Client: The target is a bacterial DUF1330 domain-containing protein: MAAYFIVDIEVNDPQMYEEYRKLVGPTLERYGGKFLARGGATETIEGDWRPKRLVMLEFEDADQFKRWYYSPEYSEAREIRFKASSARAILVEGIVEGI

The starting antibody Fv, numbered sequentially along each chain, is: VH: QVQLVQSGAEVKKPGASVKVSCKAFGYNSDSLFIHWVRQAPGQGLEWVGWIRLSKGIINYAQKFQGRVTMTRDTSISTAYMELSRLRSDDTAVYYCARYAFIPEEGTLKTYWGQGTMVTVSS VL: DIQMTQSPSSVSASVGDRVTIACRASQSINNVLNWYQQRPGKAPQLLIYAAKFLASGVPSRFSGSGSGTDFTLTINSLQPEDFATYYCQQYYKSSRTFGGGTKLEIK

Co-folded model of the target and the binder:
């Protein structure tokens, strides 16, 4: 079942964040990640959640996400993201076919 | 074809500095990160930090903050690690290393330099 | 700092044996754990990353398991070339910590 990585990012250093953006794309291509949303506009429908920069990624399954996210290769880019921003992130498993 | 070649062995006195080089062959990428790892004789491995060659962005282990400086010269694809205020327990082999994705296998490999012995003795 | 504790510090085993090496983190590190193999006089080589994925060229007799704080490297059907020291390494945050190593000696 598909896995969805949802990240709410507050960019504090835009120049450093751009360096992260240069690195992350190639890693996603190698590990099969697809952008579903990449900092598009958001509208709060209920509650008080006001995302700063919302990113949504789709992976074939949770194992493929973990192969990417926990790889030491992505960890290099991720550490640059940590220098440039703060974030809250979750992994959501998709529905099983026929349920 | 991918290879990391380090500078030769160094002997230093306590209080001095040492600068080790690591030249990357067969590769030219904005995404290249060089990690530095040391190993004292008969001891385990210790991570010192990494540097991204293209922009010089660094990340140092907290233990080495204030004593380590990592730099690079992109014109010759070379990373440098300088350790200052040396003491006897800095005696170690210093390695440079990198991760590489191997498309044919869909997985990662590491490439390591040959190591540089740094001896600190009075 | 996240401390990594390896056990045992050394083990003797025979060719064909199954060997298990443990690594424990002082706090949860999810799955961000490497295993390295270092043969005498050589630089280390990546064996396993993200707790369970094999690096390039690593035989299937090697496997990794665990998450959170407790991790295991298993070698099934030990071969003579597996004589080496094995290190775990966490990379959970911006700092990285190796375990103390486990020396595998073949009888």
């Amino acid at each position: 079942m598909a896995a969805y990585f949802i990240v709410d990012i507050e960019v504090n250093d835009p120049q450093m964040y751009e360096e992260y953006r240069k690195l992350v794309g190639p890693t996603l291509e190698r590990y099969g990640g697809k952008f579903l949303a990449r900092g598009g506009a958001t509208e709060t429908i209920e509650g008080d959640w006001r995302p700063k920069r919302l990113v949504m990624l789709e992976f074939e399954d949770a194992d493929q996400f973990k192969r990417w996210y926990y790889s030491p290769e992505y960890s290099e880019a991720r550490e640059i993201r940590f220098k440039a921003s703060s974030a809250r992130a979750i992994l959501v498993e998709g529905i099983v076919e026929g349920i | 074809q991918v290879q990391l070649v380090q500078s030769g062995a160094e002997v230093k006195k306590p209080g001095a500095s040492v600068k080790v080089s690591c030249k990357a062959f067969g590769y030219n990428s904005d995404s290249l990160f060089i990690h530095w790892v040391r190993q004292a004789p008969g001891q385990g491995l210790e991570w010192v930090g990494w540097i991204r060659l293209s922009k010089g962005i660094i990340n140092y282990a907290q233990k080495f903050q204030g004593r380590v400086t990592m730099t690079r010269d992109t014109s010759i694809s070379t990373a440098y690690m300088e350790l200052s205020r040396l003491r006897s327990d800095d005696t170690a082999v210093y390695y440079c290393a990198r991760y590489a994705f191997i498309p044919e296998e869909g997985t990662l490999k590491t490439y390591w330099g040959q190591g540089t012995m740094v001896t600190v003795s009075s | 700092d996240i401390q990594m504790t390896q056990s045992p510090s050394s083990v003797s085993a025979s060719v064909g044996d199954r060997v298990t090496i443990a690594c424990r983190a002082s706090q949860s590190i999810n799955n961000v754990l490497n295993w390295y193999q270092q043969r005498p006089g050589k630089a280390p080589q990546l064996l396993i990353y993200a707790a369970k994925f094999l690096a390039s060229g690593v035989p299937s007799r090697f496997s990794g398991s665990g998450s959170g704080t407790d991790f295991t490297l298993t070698i099934n059907s030990l071969q003579p070339e597996d004589f080496a020291t094995y290190y775990c390494q966490q990379y959970y945050k911006s700092s990285r910590t190796f375990g103390g190593g486990t020396k595998l000696e073949i009888k």

Consultant: All structures and binding changes here are computed predictions, not measurements.

Client: With H: and L: marking the antibody's heavy and light chains, and target residues left unprefixed, how does H:R52Y/H:F101W fare?

Consultant: Predicted binding is improved. In CDR-H2, H:Arg52 forms a salt bridge with Glu19 and rests against Leu23. Tyrosine trades that bridge for a hydrogen bond and lies against both residues. In CDR-H3, H:Trp101 keeps the phenylalanine's contacts with Arg30 and Tyr31, while H:Gly106 gains a backbone hydrogen bond to Arg67. Broad rings may cover these helical surfaces better, though neither substitution can be credited alone. This candidate becomes the template.

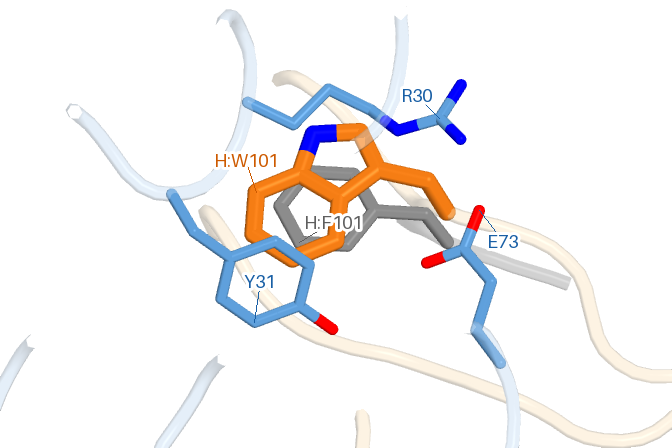
H:F101W beside Arg30, Tyr31 and Glu73, with the old side chain gray, the new one orange and the target's residues blue. The close-ups each come from a single predicted structure, whose polar contacts are dashed; the discussion ignores those that don't recur across predictions.

Client: What does H:K55A/L:F53Y do on that template?

Consultant: It leaves predicted binding essentially unchanged. Alanine in CDR-H2 still touches Glu19 but gives up the lysine's salt bridge, and H:Tyr52 loses its hydrogen bond there too. In CDR-L2, L:Tyr53 stays against Arg67 and adds a hydrogen bond to Asp63. The template stays as it is.

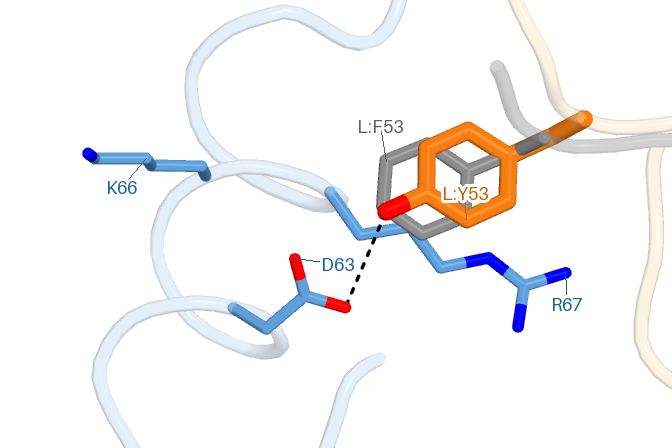
L:F53Y with the target's Asp63, Lys66 and Arg67.

Client: How about H:Y99K, in CDR-H3?

Consultant: That candidate is less likely to bind, by the model. H:Tyr99 lies against Pro72 and Glu76. Lysine keeps the proline contact and forms a salt bridge with Glu76, but H:Trp101 loses Tyr31, and both H:Gly106 and L:Tyr49 lose hydrogen bonds to Arg67. The ring may fill this space and support the loop in a way a flexible chain cannot, so tyrosine stays.

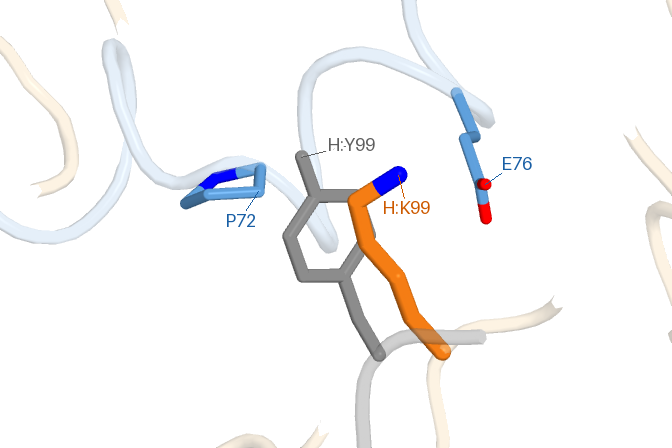
H:Y99K with the target's Pro72 and Glu76.

Client: And H:Y99D/L:N31E?

Consultant: The pair is predicted to be damaging. Aspartate gives up the tyrosine's packing and puts a negative charge near Glu76. In CDR-L1, L:Glu31 keeps the asparagine's contact with Tyr70 and adds a salt bridge to Lys66. Lost packing and repulsion plausibly outweigh that bridge, although the two effects are not separated. Neither substitution is kept.

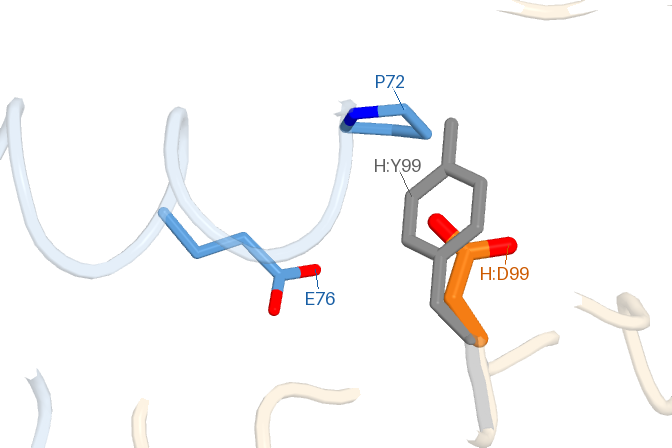
H:Y99D beside Pro72 and Glu76 of the target.

Client: What happens with H:T107Y?

Consultant: It is inferior to the template by the score. This CDR-H3 threonine only grazes Arg67, and tyrosine finds no lasting contact at all. The hydrogen bonds from H:Gly106 and L:Tyr49 to Arg67 disappear, as does the bridge between H:Lys55 and Glu19. The bulky ring may unsettle the loop while offering the target nothing, and it is dropped.

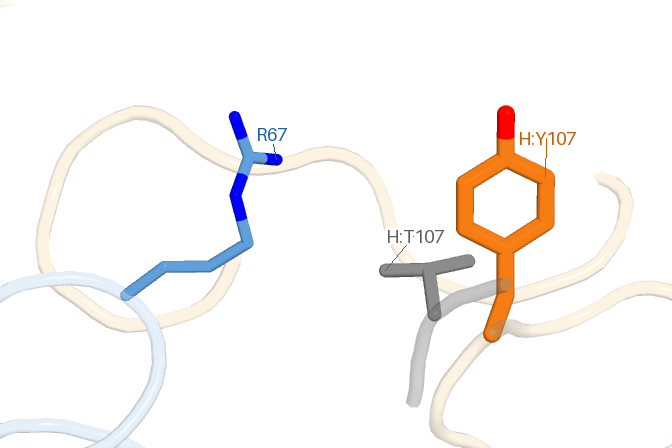
H:T107Y and the target's Arg67.

Client: What about its neighbor, with H:L108W?

Consultant: Predicted binding is reduced. H:Leu108 sits against Pro72 and Glu73, and tryptophan retains both while adding a hydrogen bond to the target's Tyr31. However, H:Trp101 loses its own contact with Tyr31, and the hydrogen bonds to Arg67 go again. This looks like crowding, in which a larger residue gains a contact at its neighbors' expense. The template keeps leucine.

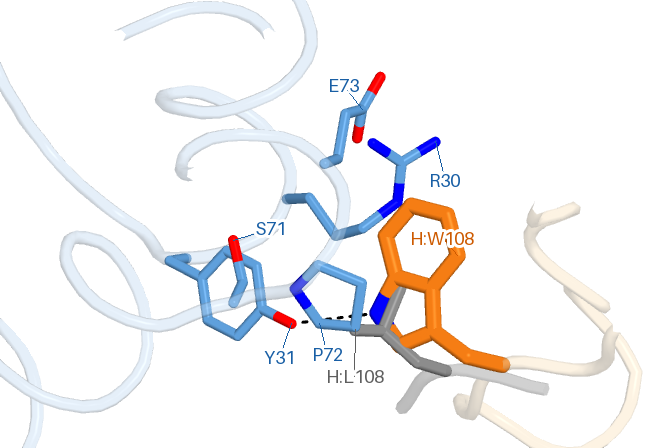
H:L108W among the target's Arg30, Tyr31, Ser71, Pro72 and Glu73.

Client: How does H:F33M/H:L108F compare?

Consultant: By the model, it is less likely to bind. In CDR-H1, H:Phe33 spans Leu23, Glu76 and Ile80, whereas methionine misses Leu23. H:Phe108 adds Ser71 to the leucine's contacts, but H:Trp101 again parts from Tyr31, H:Gly106 loses its bond to Arg67, and H:Lys55 loses its salt bridge. The CDR-H3 losses echo the previous candidate and suggest that a ring fits poorly at H:108, though the methionine may also contribute. Both are set aside.

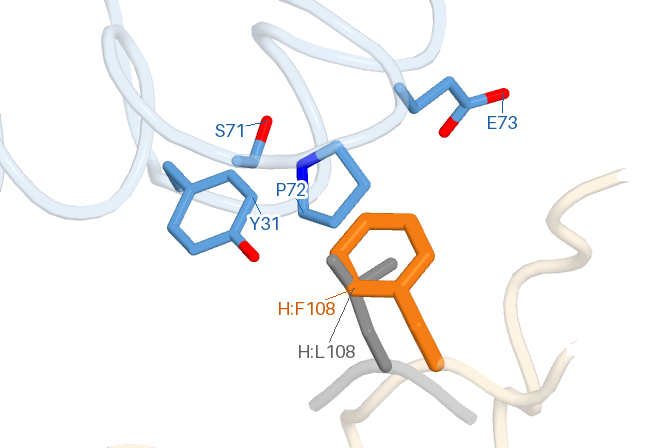
H:L108F with the target's Tyr31, Ser71, Pro72 and Glu73.

Client: What is the outcome for H:S31Y/H:Y99T?

Consultant: This candidate is inferior by the score. In CDR-H1, H:Ser31 just brushes Leu23, and its tyrosine replacement reaches Lys22. Meanwhile, H:Thr99 hardly meets Pro72 and no longer lies against Glu76, so the template stands. Lysine, aspartate and threonine at H:99 all appear in poorer candidates, which suggests that the ring matters, although only lysine is tried alone.

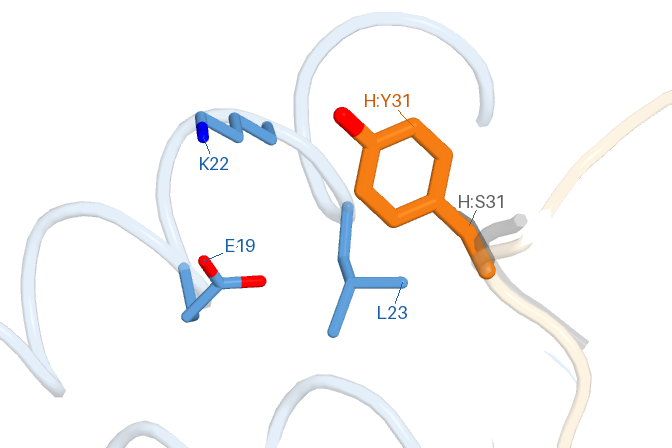
H:S31Y near the target's Glu19, Lys22 and Leu23.

Client: And L:F53Y by itself?

Consultant: It is predicted to be tolerated, with no clear gain. Either ring rests on Arg67, and the added hydroxyl again bonds to Asp63. A hydrogen bond may bring little when both partners must give up water to make it. Phenylalanine remains in the template.

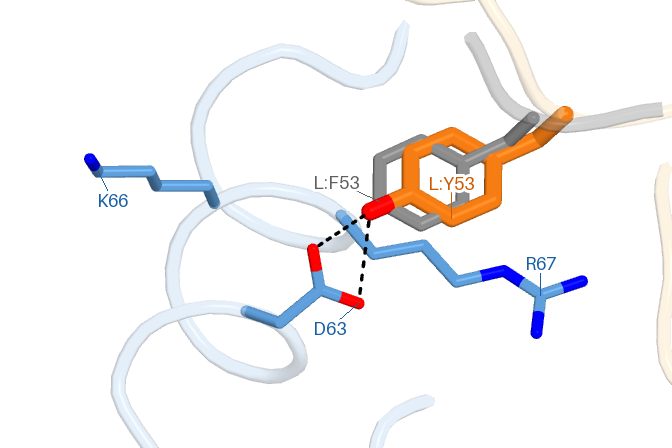
L:F53Y alongside Asp63, Lys66 and Arg67 of the target.

Client: What does L:Y91L do in CDR-L3?

Consultant: Predicted binding is about the same. L:Tyr91 donates a hydrogen bond to the backbone of Tyr70 and touches Tyr70, Ser71, Pro72 and Ser75. Leucine retains only Pro72. Elsewhere, H:Trp50 gains Ile80 and H:Tyr99 loses Glu76. The contacts do not explain why so much can go at so little cost. The template is unaltered.

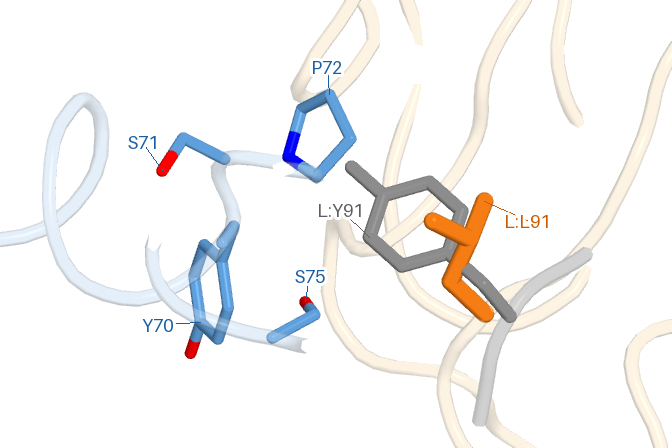
L:Y91L with the target's Tyr70, Ser71, Pro72 and Ser75.

Client: How does H:H35R fare?

Consultant: The substitution is predicted to be damaging. H:His35, in CDR-H1, makes a hydrogen bond to Glu76, and arginine turns this into a salt bridge. That looks attractive, so the contacts alone do not account for the result. Perhaps the long, charged side chain is costly to bury where the compact histidine fits. Histidine is retained.

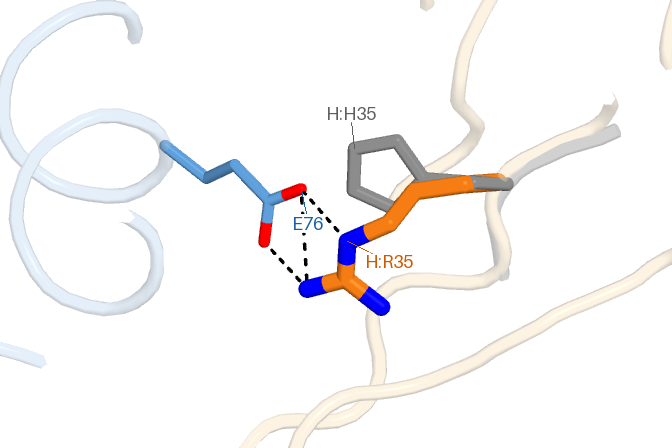
H:H35R beside the target's Glu76.

Client: What about L:N31L/L:R96N?

Consultant: This candidate is more likely to bind, by the model. L:Leu31 keeps the asparagine's contact with Tyr70 and also lies against Lys66, whose hydrocarbon stem can suit a nonpolar partner. In CDR-L3, L:Asn96 surrenders the arginine's hydrogen bond to Ser75 and salt bridge with Glu79, making no stable contact of its own. Elsewhere, H:Tyr52 gains Ile80, and L:Tyr91 stops packing against Tyr70. The benefit could come from leucine's fit, from no longer confining a charged arginine, or from both. The pair enters the template.

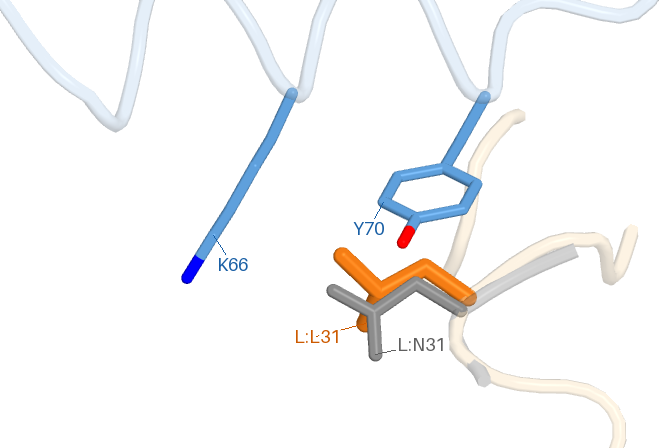
L:N31L with the target's Lys66 and Tyr70.

Client: On that template, what does H:W101E/L:S94Y give?

Consultant: Predicted binding is greatly reduced. H:Trp101 covers Arg30 and Tyr31. Glutamate forms a salt bridge with Arg30, but it loses Tyr31 and sits close to the like-charged Glu73, which H:Leu108 no longer touches. In CDR-L3, where serine only skims Glu79, L:Tyr94 gains a backbone hydrogen bond to it and meets Phe82. Replacing a broad ring with an acid beside another acid is the likelier cause, though the pairing leaves that unproven. Neither is carried forward.

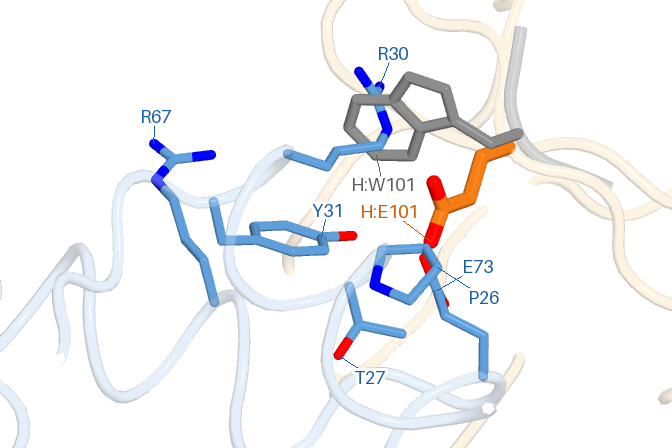
H:W101E among the target's Pro26, Thr27, Arg30, Tyr31, Arg67 and Glu73.

Client: And L:Y49W/L:Y91N?

Consultant: By the score, it is inferior. The framework residue L:Tyr49 bonds to Arg67 through its hydroxyl and rests on Ser71 and Pro72. Tryptophan touches all of these and the target's Tyr31, but lacks the hydrogen bond. L:Asn91 loses the bond to the Tyr70 backbone and scarcely reaches Pro72 and Ser75. Since leucine is tolerated at L:91, losing that tyrosine seems an incomplete explanation. The tryptophan, the polar asparagine or both may be responsible, and the two tyrosines stay.

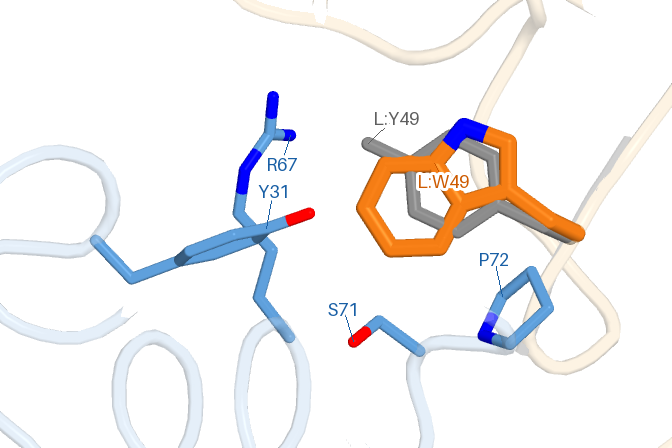
L:Y49W with the target's Tyr31, Arg67, Ser71 and Pro72.

Client: What is the effect of L:V32F?

Consultant: It is predicted to be advantageous. In CDR-L1, L:Val32 touches only Tyr70, while phenylalanine extends to Tyr69 and Arg78 as well, with no contacts lost elsewhere. The ring probably fills available space, where tyrosines and an arginine offer good partners for an aromatic face. As the sole substitution it earns the credit, and it joins the template.

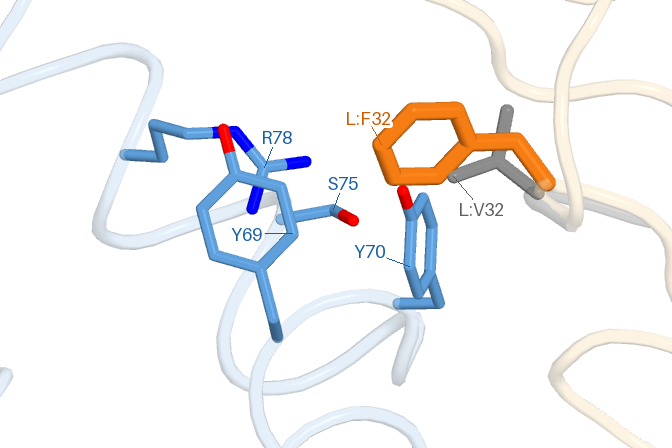
L:V32F beside the target's Tyr69, Tyr70, Ser75 and Arg78.

Client: Which design is best overall?

Consultant: The one carrying H:R52Y/H:F101W/L:N31L/L:V32F/L:R96N. It is far superior to the starting Fv by the score, and its interface is predicted with confidence. Its sequence is: VH: QVQLVQSGAEVKKPGASVKVSCKAFGYNSDSLFIHWVRQAPGQGLEWVGWIYLSKGIINYAQKFQGRVTMTRDTSISTAYMELSRLRSDDTAVYYCARYAWIPEEGTLKTYWGQGTMVTVSS VL: DIQMTQSPSSVSASVGDRVTIACRASQSINLFLNWYQQRPGKAPQLLIYAAKFLASGVPSRFSGSGSGTDFTLTINSLQPEDFATYYCQQYYKSSNTFGGGTKLEIK

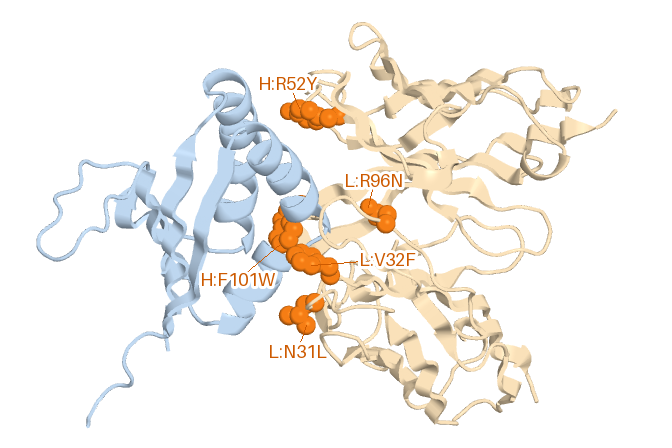
The whole final complex, with the target pale blue, the binder pale orange and the side chains that differ from the start as orange spheres.

Client: So what does this target want from a binder?

Consultant: The predictions favor aromatic and nonpolar side chains laid against its helices, even beside charged residues. Around Tyr70, they favor phenylalanine at L:32, the clearest single gain, next to leucine at L:31. On the heavy chain, they favor tyrosine at H:52 across Glu19, Leu23 and Ile80, tryptophan at H:101 over Arg30 and Tyr31, and tyrosine at H:99 against Pro72 and Glu76. H:Phe33 adds packing between Leu23 and Ile80. The gains at H:52 and H:101 are known only as a pair, as are those at L:31 and L:96.

They also favor keeping H:His35 for its bond to Glu76, and the modestly sized H:Thr107 and H:Leu108. Rings at those two CDR-H3 positions come with lost hydrogen bonding to Arg67, so extra bulk seems useful only where it leaves neighboring contacts intact.

The main thing to avoid is trading a well-fitting ring for a charge. Candidates with lysine at H:99, arginine at H:35 or glutamate at H:101 each gain a salt bridge, yet all have reduced predicted binding. Acids placed near Glu73 or Glu76 also look unfavorable.